# Antibody variants against 7,8-dihydroneopterin aldolase

Target, 7,8-dihydroneopterin aldolase from Gammaproteobacteria: MFWSSSVATIFIEQLCVETLIGIHDWERKVPQALYFDIEAEADISAAAKSDSIDDALNYTAMAEAIEQFVYESKRLLLESLVQDLAAYLLKQFTAVQNLQITVRKPQAIAAADCAGIRVQVSRN

Starting Fv, with heavy (HC) and light (LC) chains each numbered sequentially: VH: EVQLVESGGGLVKPGGSLRLSCAASGFTISNYRMNWVRQAPGKGLEWVSSISKRRGFTYYPDSLKGRFTISRDSAKNSLYLQMNSLRADDTAVYYCARGPSYINRKTVGVLQYWGQGTLVTVSS VL: QPVLTQPPSVSGAPGQRITISCTGSSSNTRRQGHVHWYQQLPGTAPKLLIYGDNKRASGVPDRFSGSKSGTSASLAITGLQAEDEADYYCQSADGGVAGILTFGTGTKVTVL

Here is the predicted structure of the unmutated complex.
Amino acid sequence: MFWSSSVATIFIEQLCVETLIGIHDWERKVPQALYFDIEAEADISAAAKSDSIDDALNYTAMAEAIEQFVYESKRLLLESLVQDLAAYLLKQFTAVQNLQITVRKPQAIAAADCAGIRVQVSRN
Amino acid sequence: EVQLVESGGGLVKPGGSLRLSCAASGFTISNYRMNWVRQAPGKGLEWVSSISKRRGFTYYPDSLKGRFTISRDSAKNSLYLQMNSLRADDTAVYYCARGPSYINRKTVGVLQYWGQGTLVTVSS
Amino acid sequence: QPVLTQPPSVSGAPGQRITISCTGSSSNTRRQGHVHWYQQLPGTAPKLLIYGDNKRASGVPDRFSGSKSGTSASLAITGLQAEDEADYYCQSADGGVAGILTFGTGTKVTVL
């Protein structure tokens, strides 16, 4: 047997998605830009052996899934948004073993570049 | 080939209304952020309105809110600008412009493709 | 409303280097997005030159370059040529509301 498990990190940097987020009155009316960093550890053994796009983790499909989920979100808190997004991505992308999501909300704190939340989740 | 063709400009009296159209080809309009930008004769560029991809959150400068409405029709692959209560200082060439497919922190607000513009003249 | 201020005009002889500044003037509590640059030749629509402060758009000669430091951005043209005579605009999006855009005041470049 010549193949062992091959793990790679697929990443998306600074994906911008606009959504309603936050508890203040203006935040309920005006969509804000959120910036997402995704790091997804996946077993790439099948894709490496077959050289088939059907076996590869499709980061374009992942970006589209993130956009749809976040765009349709009515959540108030970044915390609930990112927790639920992580669960959603693990459900949709079964090759992903470990997932880290960082979401940044510019203008959350006037004196800072941004505030944000980072979560790490694993498939169990 | 990506193309944007504006139409619907012309002469209109103050207080009147006009609807501009932008026919898009070579891409599906609802997958991109779309913009209207105007330029008064001998003057600089001024952002007029944006509509986000998918659900279409709309954005306007405070000075134009309530008078101008951006919209799109996915079936006709077209962008529109409804202009009401027109004033002499709305006289300008109006451009349709498209942002990139994916937006990240460095590409937010980029206007990659432009139409050739349509002239609106507001005069008694 | 945010303002991106540019010099009204800049001139240079063929072969020279010129720069065009773009300086942000907005409320102290809001951050400006990355800066993009457009060239508008007489009688034509604007064309993207530089995006993300310093990235050249496809087909743009490497004699065009961009940079940003703090609230100030700069477009440099080296080896100035007659065809570079045009109007130049900087532009950015609001840092928190991506759909809100601002153009600079514009700079007319004259080649002597």

All structures and binding outcomes here were computed, and none was measured.

## 1. HC asparagine 104 to threonine

The complex bearing this swap was predicted to be tighter than the starting one. Both side chains, in CDR-H3, rested against target Gln14. Elsewhere, LC Arg31 replaced LC Arg30 against target Gln107, and HC Val108 lost its packing with target Cys16 and Tyr35. These contacts did not explain the gain. The mutant became the template, the design on which further swaps were made.

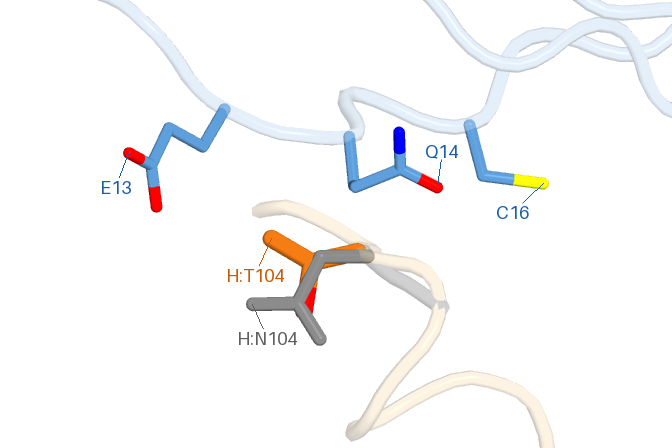
HC asparagine 104 (gray) to threonine (orange), with target Glu13, Gln14 and Cys16 in blue. In every panel, a dashed line is a polar contact in that particular model; the discussion ignores those that don't recur across predictions.

## 2. HC serine 52 to asparagine, LC arginine 30 to valine

In this mutant, the modelled hold on the target was far weaker than the template's. HC Ser52 had only grazed target Glu18, while LC Arg30 had packed against target Ala111 and hydrogen-bonded to its backbone. No reliable pose emerged, so neither swap could be singled out. Both were dropped.

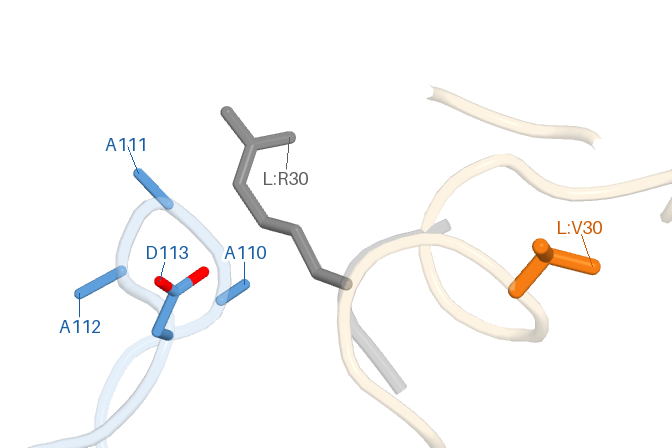
LC arginine 30 to valine, overlaid on the template's pose beside target residues Ala110 to Asp113.

## 3. HC lysine 53 to arginine, LC arginine 30 to glycine

When these swaps were introduced, predicted binding was essentially unchanged, and the template stayed. HC Arg53 kept lysine's salt bridge to Glu67 on a target helix, as suits another long cation. LC Gly30 gave up the contacts with target Ala111, suggesting that they were dispensable.

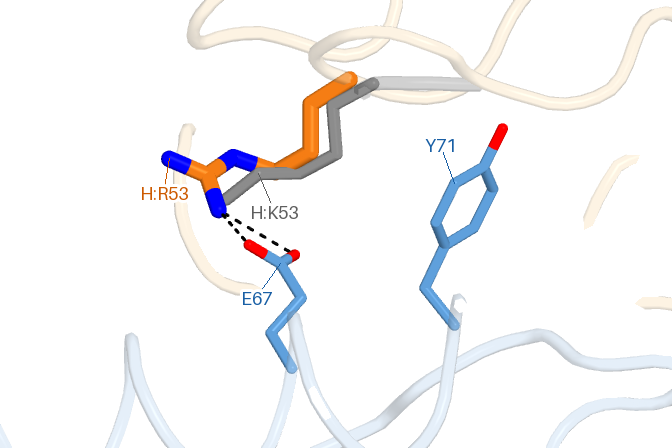
HC lysine 53 to arginine, with target Glu67 and Tyr71.

## 4. HC tyrosine 102 to phenylalanine, LC valine 97 to isoleucine

This pair enhanced predicted affinity, and both swaps entered the template. HC Tyr102 had lain against target Ala63, Glu64 and Glu67, hydrogen-bonding to Glu64. Phenylalanine lost that bond but kept the packing and extended it to target Leu15 and Thr60, perhaps settling better without the hydroxyl. LC Ile97 retained valine's contact with target Val30 and also reached Gln32. Either swap, or both, could have supplied the gain.

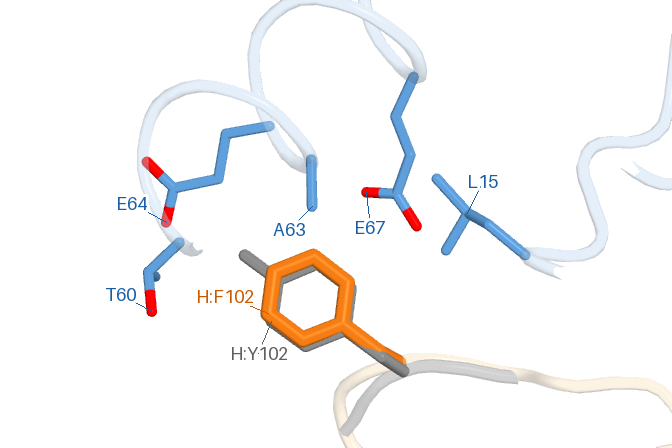
HC tyrosine 102 to phenylalanine, with target Leu15, Thr60, Ala63, Glu64 and Glu67.

## 5. HC phenylalanine 102 to isoleucine, LC arginine 31 to valine

With these installed, the antibody was expected to be an equivalent binder, and neither was kept. HC Ile102 only brushed the patch that the ring had covered. LC Val31 lost arginine's packing against target Pro106 and Gln107, along with the hydrogen bond to Gln107. The thinner contacts left the neutral result unexplained.

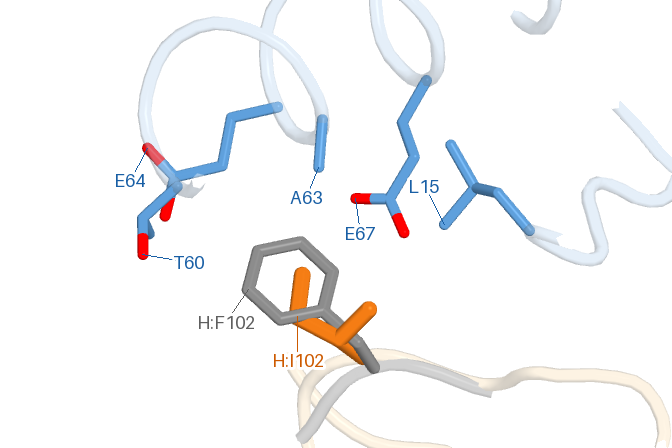
HC phenylalanine 102 to isoleucine, with target Leu15, Ala63 and Glu67.

## 6. HC arginine 54 to leucine, HC threonine 104 to tyrosine

The computed complex was about as tight as the template's, so the template stood. HC Leu54 still lay against target Tyr71 but could not form arginine's salt bridge to Glu67. HC Tyr104 packed against target Gln14 and Leu15, where threonine had by now made only light contact with that strand. A loss and a gain may have cancelled, or neither mattered much.

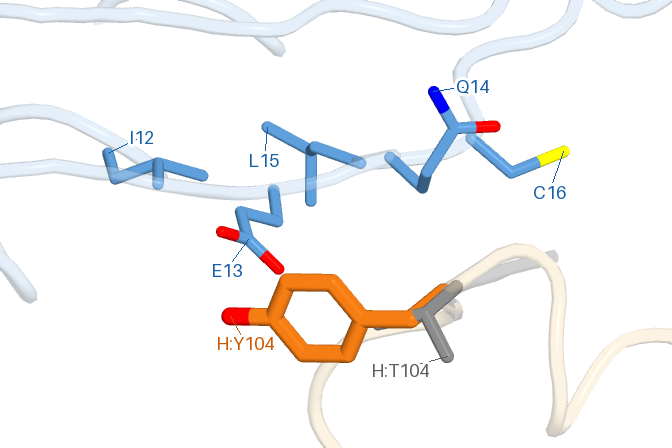
HC threonine 104 to tyrosine, along target residues Ile12 to Cys16.

## 7. HC serine 52 to arginine, LC alanine 98 to glutamate

This mutant's predicted grip was far weaker, and it was discarded. Both original residues were small and sat by target Glu18, the serine making only glancing contact. With no dependable new pose, the cause could only be inferred: glutamate might have repelled Glu18, and arginine might have crowded the site. Both mutants that enlarged HC Ser52 fared badly, though neither isolated it.

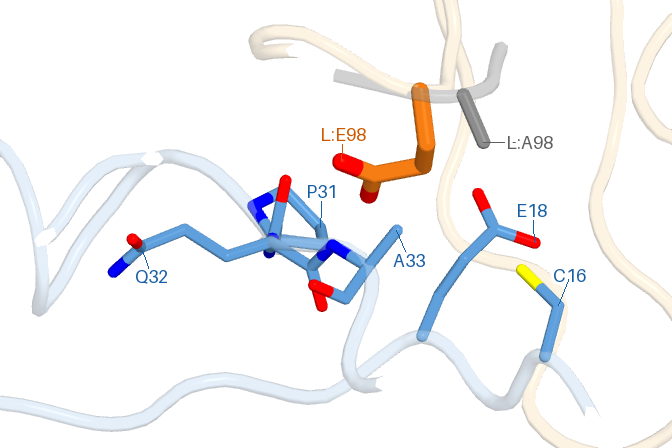
LC alanine 98 to glutamate, overlaid on the template's pose near target Cys16, Glu18 and Ala33.

## 8. HC isoleucine 103 to tyrosine

Introducing this swap left modelled binding about the same, and it was not retained. The main-chain hydrogen bond to target Cys16 survived, but both HC residue 103 and HC Val108 stopped packing against that cysteine. The backbone pairing plausibly mattered more than isoleucine's shape.

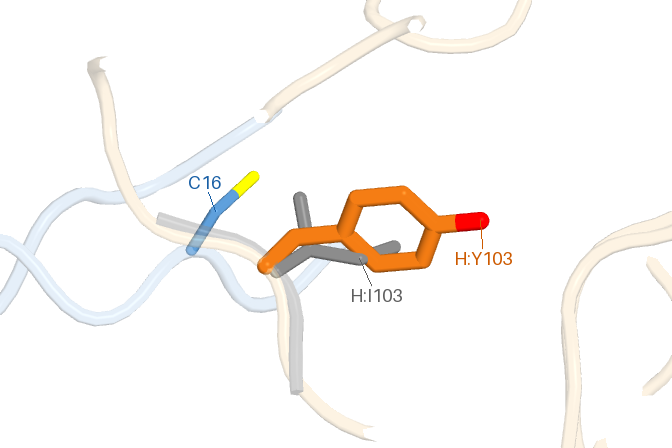
HC isoleucine 103 to tyrosine, with target Cys16.

## 9. LC glycine 96 to leucine

This swap reduced predicted affinity and was dropped. Leucine kept the backbone hydrogen bond to target Ala33 and added packing against Trp26. However, the hydrogen bonds from LC Gly95 to target Tyr35 and from LC Arg31 to target Gln107 disappeared, as did LC Ile97's contact with target Gln32. Glycine may have allowed a CDR-L3 conformation that a bulkier residue disturbed.

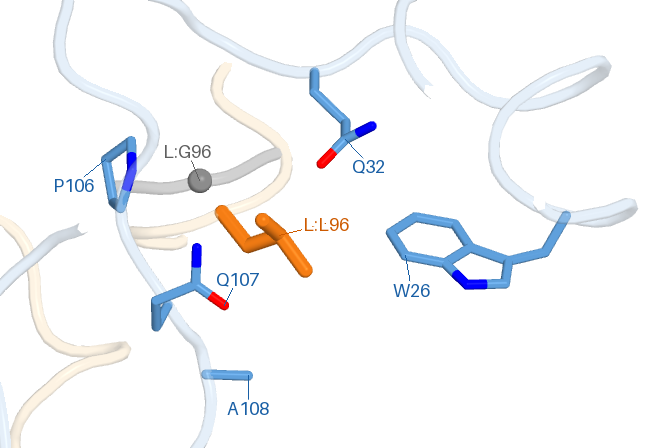
LC glycine 96 to leucine, with target Trp26, Gln32 and Gln107.

## 10. HC arginine 55 to glycine, HC isoleucine 103 to lysine

With this pair in place, the antibody was predicted to be a far inferior binder, and the template remained. HC Arg55 had leaned on target Tyr71 and hydrogen-bonded to its backbone, while HC Ile103 had paired with target Cys16. The mutant could not be placed with confidence. Losing the arginine side chain, putting a charge beside the cysteine, or both may have been responsible.

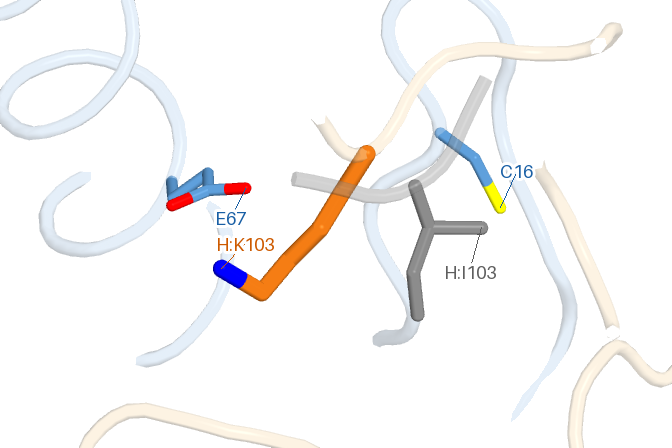
HC isoleucine 103 to lysine, with target Cys16 and Glu67.

## 11. HC arginine 33 to asparagine, HC phenylalanine 102 to lysine

The complex carrying these swaps was computed to be far looser, and both were rejected. HC Arg33 had formed a salt bridge with target Glu18, which neutral asparagine could not reproduce. Lysine also brought a charge to the position whose ring had covered target Leu15 and Ala63. Either could have hurt, but there was no trustworthy pose to examine.

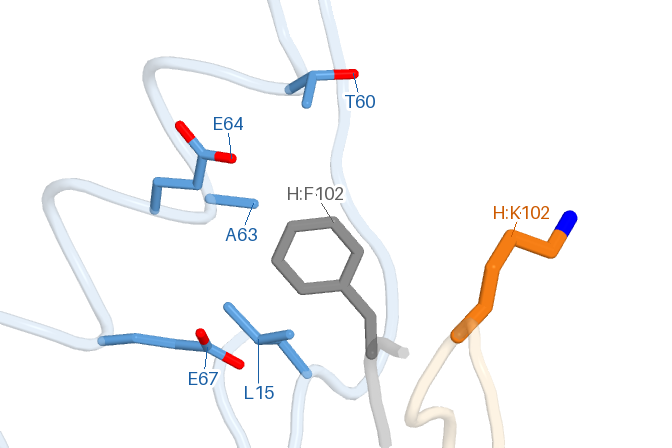
HC phenylalanine 102 to lysine, overlaid on the template's pose near target Leu15, Ala63 and Glu64.

## 12. LC arginine 30 to glycine

In this single mutant, the predicted hold on the target was unchanged, and arginine stayed. In the template it had hydrogen-bonded to the backbone of target Ala110 and rested on Ala111, whereas glycine merely skimmed that loop. As in mutant 3, this side chain seemed to contribute little.

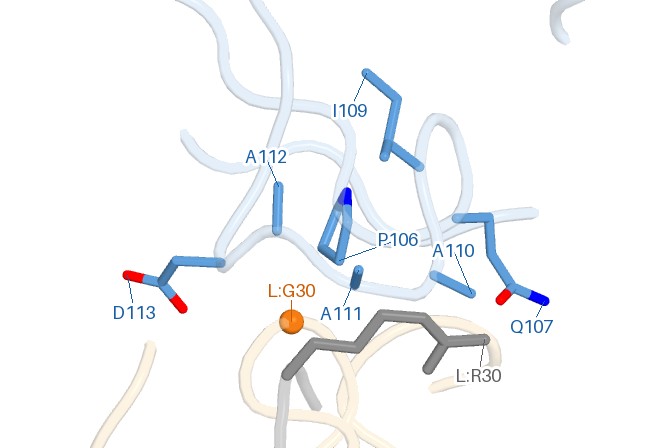
LC arginine 30 to glycine, with target Pro106, Ala110, Ala111 and Asp113.

## 13. HC tyrosine 59 to arginine, LC isoleucine 97 to arginine

When both arginines were introduced, computed binding hardly moved, and neither was carried forward. HC Arg59 replaced tyrosine's hydrogen bond to target Glu18 with a salt bridge, and its packing against Pro31 with a hydrogen bond to that residue's backbone. LC Arg97 lost isoleucine's contacts with target Val30 and Gln32. Better charge pairing may have offset poorer packing.

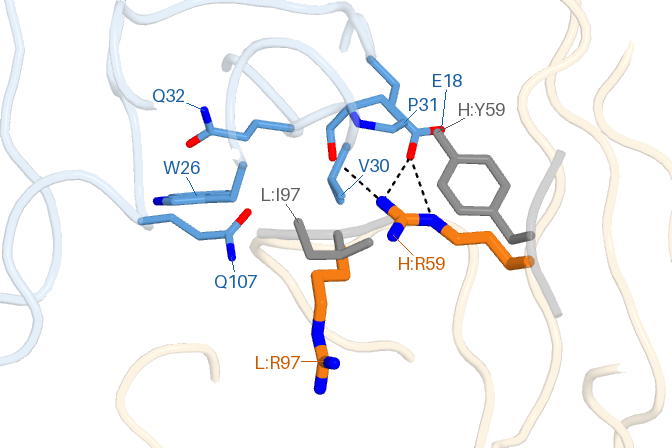
HC tyrosine 59 and LC isoleucine 97 to arginine, with target Glu18, Val30, Pro31 and Gln32.

## 14. LC arginine 30 to histidine

This swap was neutral for predicted affinity and left the template as it was. Histidine made no lasting contact in place of arginine's with target Ala110 and Ala111. This tolerance of both glycine and histidine made HC Asn52 the likelier culprit in mutant 2, although valine was never tested alone.

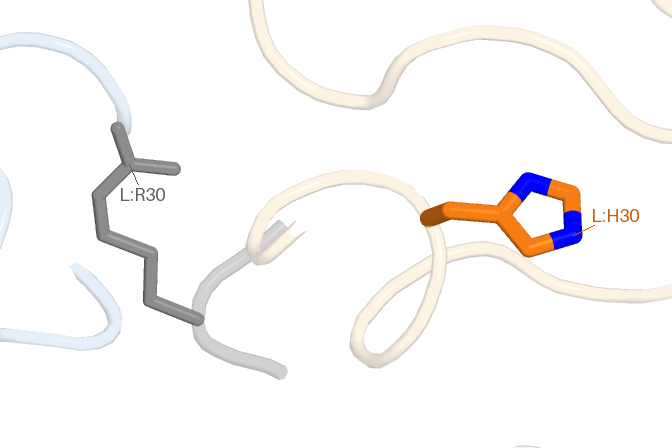
LC arginine 30 to histidine, with the template overlaid on the mutant's pose and no target residue near enough to draw.

## 15. HC phenylalanine 57 to tryptophan, LC glycine 95 to leucine

With these installed, the antibody was predicted to be a superior binder and became the template. HC Trp57 kept phenylalanine's packing against target Thr19 and Pro31 while trading Leu20 for Glu18. LC Leu95 preserved its backbone hydrogen bond to target Tyr35 and added contact with Pro106. LC Arg30 also gained a salt bridge to target Asp113. The larger side chains probably buried more surface, but their contributions were not separated.

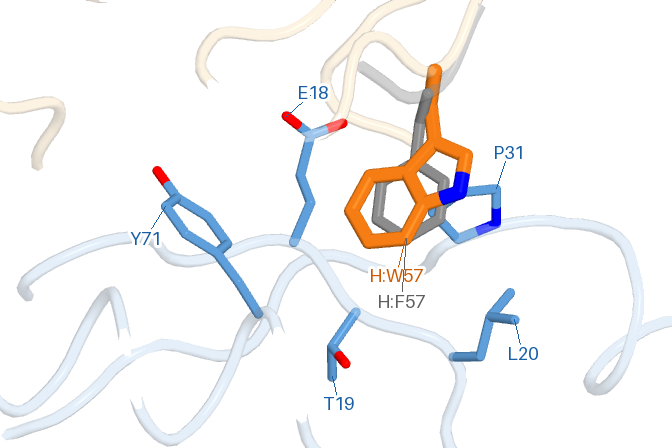
HC phenylalanine 57 to tryptophan, with target Glu18, Thr19, Leu20 and Pro31.

## The best design and what the target wants

Mutant 15 was the best overall, with far better predicted binding than the start. It carried HC Trp57, Phe102 and Thr104, plus LC Leu95 and Ile97.

Final sequence: VH: EVQLVESGGGLVKPGGSLRLSCAASGFTISNYRMNWVRQAPGKGLEWVSSISKRRGWTYYPDSLKGRFTISRDSAKNSLYLQMNSLRADDTAVYYCARGPSFITRKTVGVLQYWGQGTLVTVSS VL: QPVLTQPPSVSGAPGQRITISCTGSSSNTRRQGHVHWYQQLPGTAPKLLIYGDNKRASGVPDRFSGSKSGTSASLAITGLQAEDEADYYCQSADLGIAGILTFGTGTKVTVL

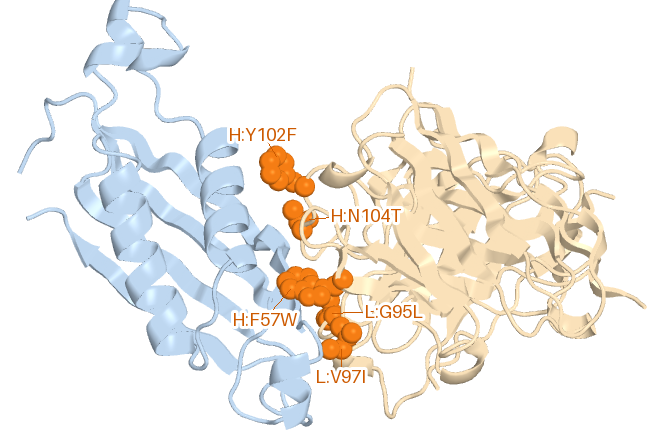
The final complex, with the target pale blue, the binder pale orange and side chains that differ from the start as orange spheres.

The predictions favored a binder that paired its backbone with the target's strands: HC Ile103 with Cys16, HC Arg105 with Gln14, and LC Gly96 with Ala33. Cations met the target's acids, HC Arg33 at Glu18 and lysine or arginine at HC 53 beside Glu67, while HC Arg55 held target Tyr71.

They also favored nonpolar packing from HC 57 near target Pro31, HC 102 near Leu15 and Ala63, LC 95 at Pro106 and LC 97 at Val30. Those gains came in pairs, and isoleucine at HC 102 and arginine at LC 97 were each tolerated in a double mutant. At HC 104, threonine outranked asparagine, while LC 30 appeared permissive.

The clearest thing to avoid was leucine in place of LC Gly96. On the less certain evidence of paired swaps, the predictions also disfavored enlarging HC Ser52, placing an acid at LC 98, putting lysine at HC 102 or 103, and removing HC Arg33 or Arg55.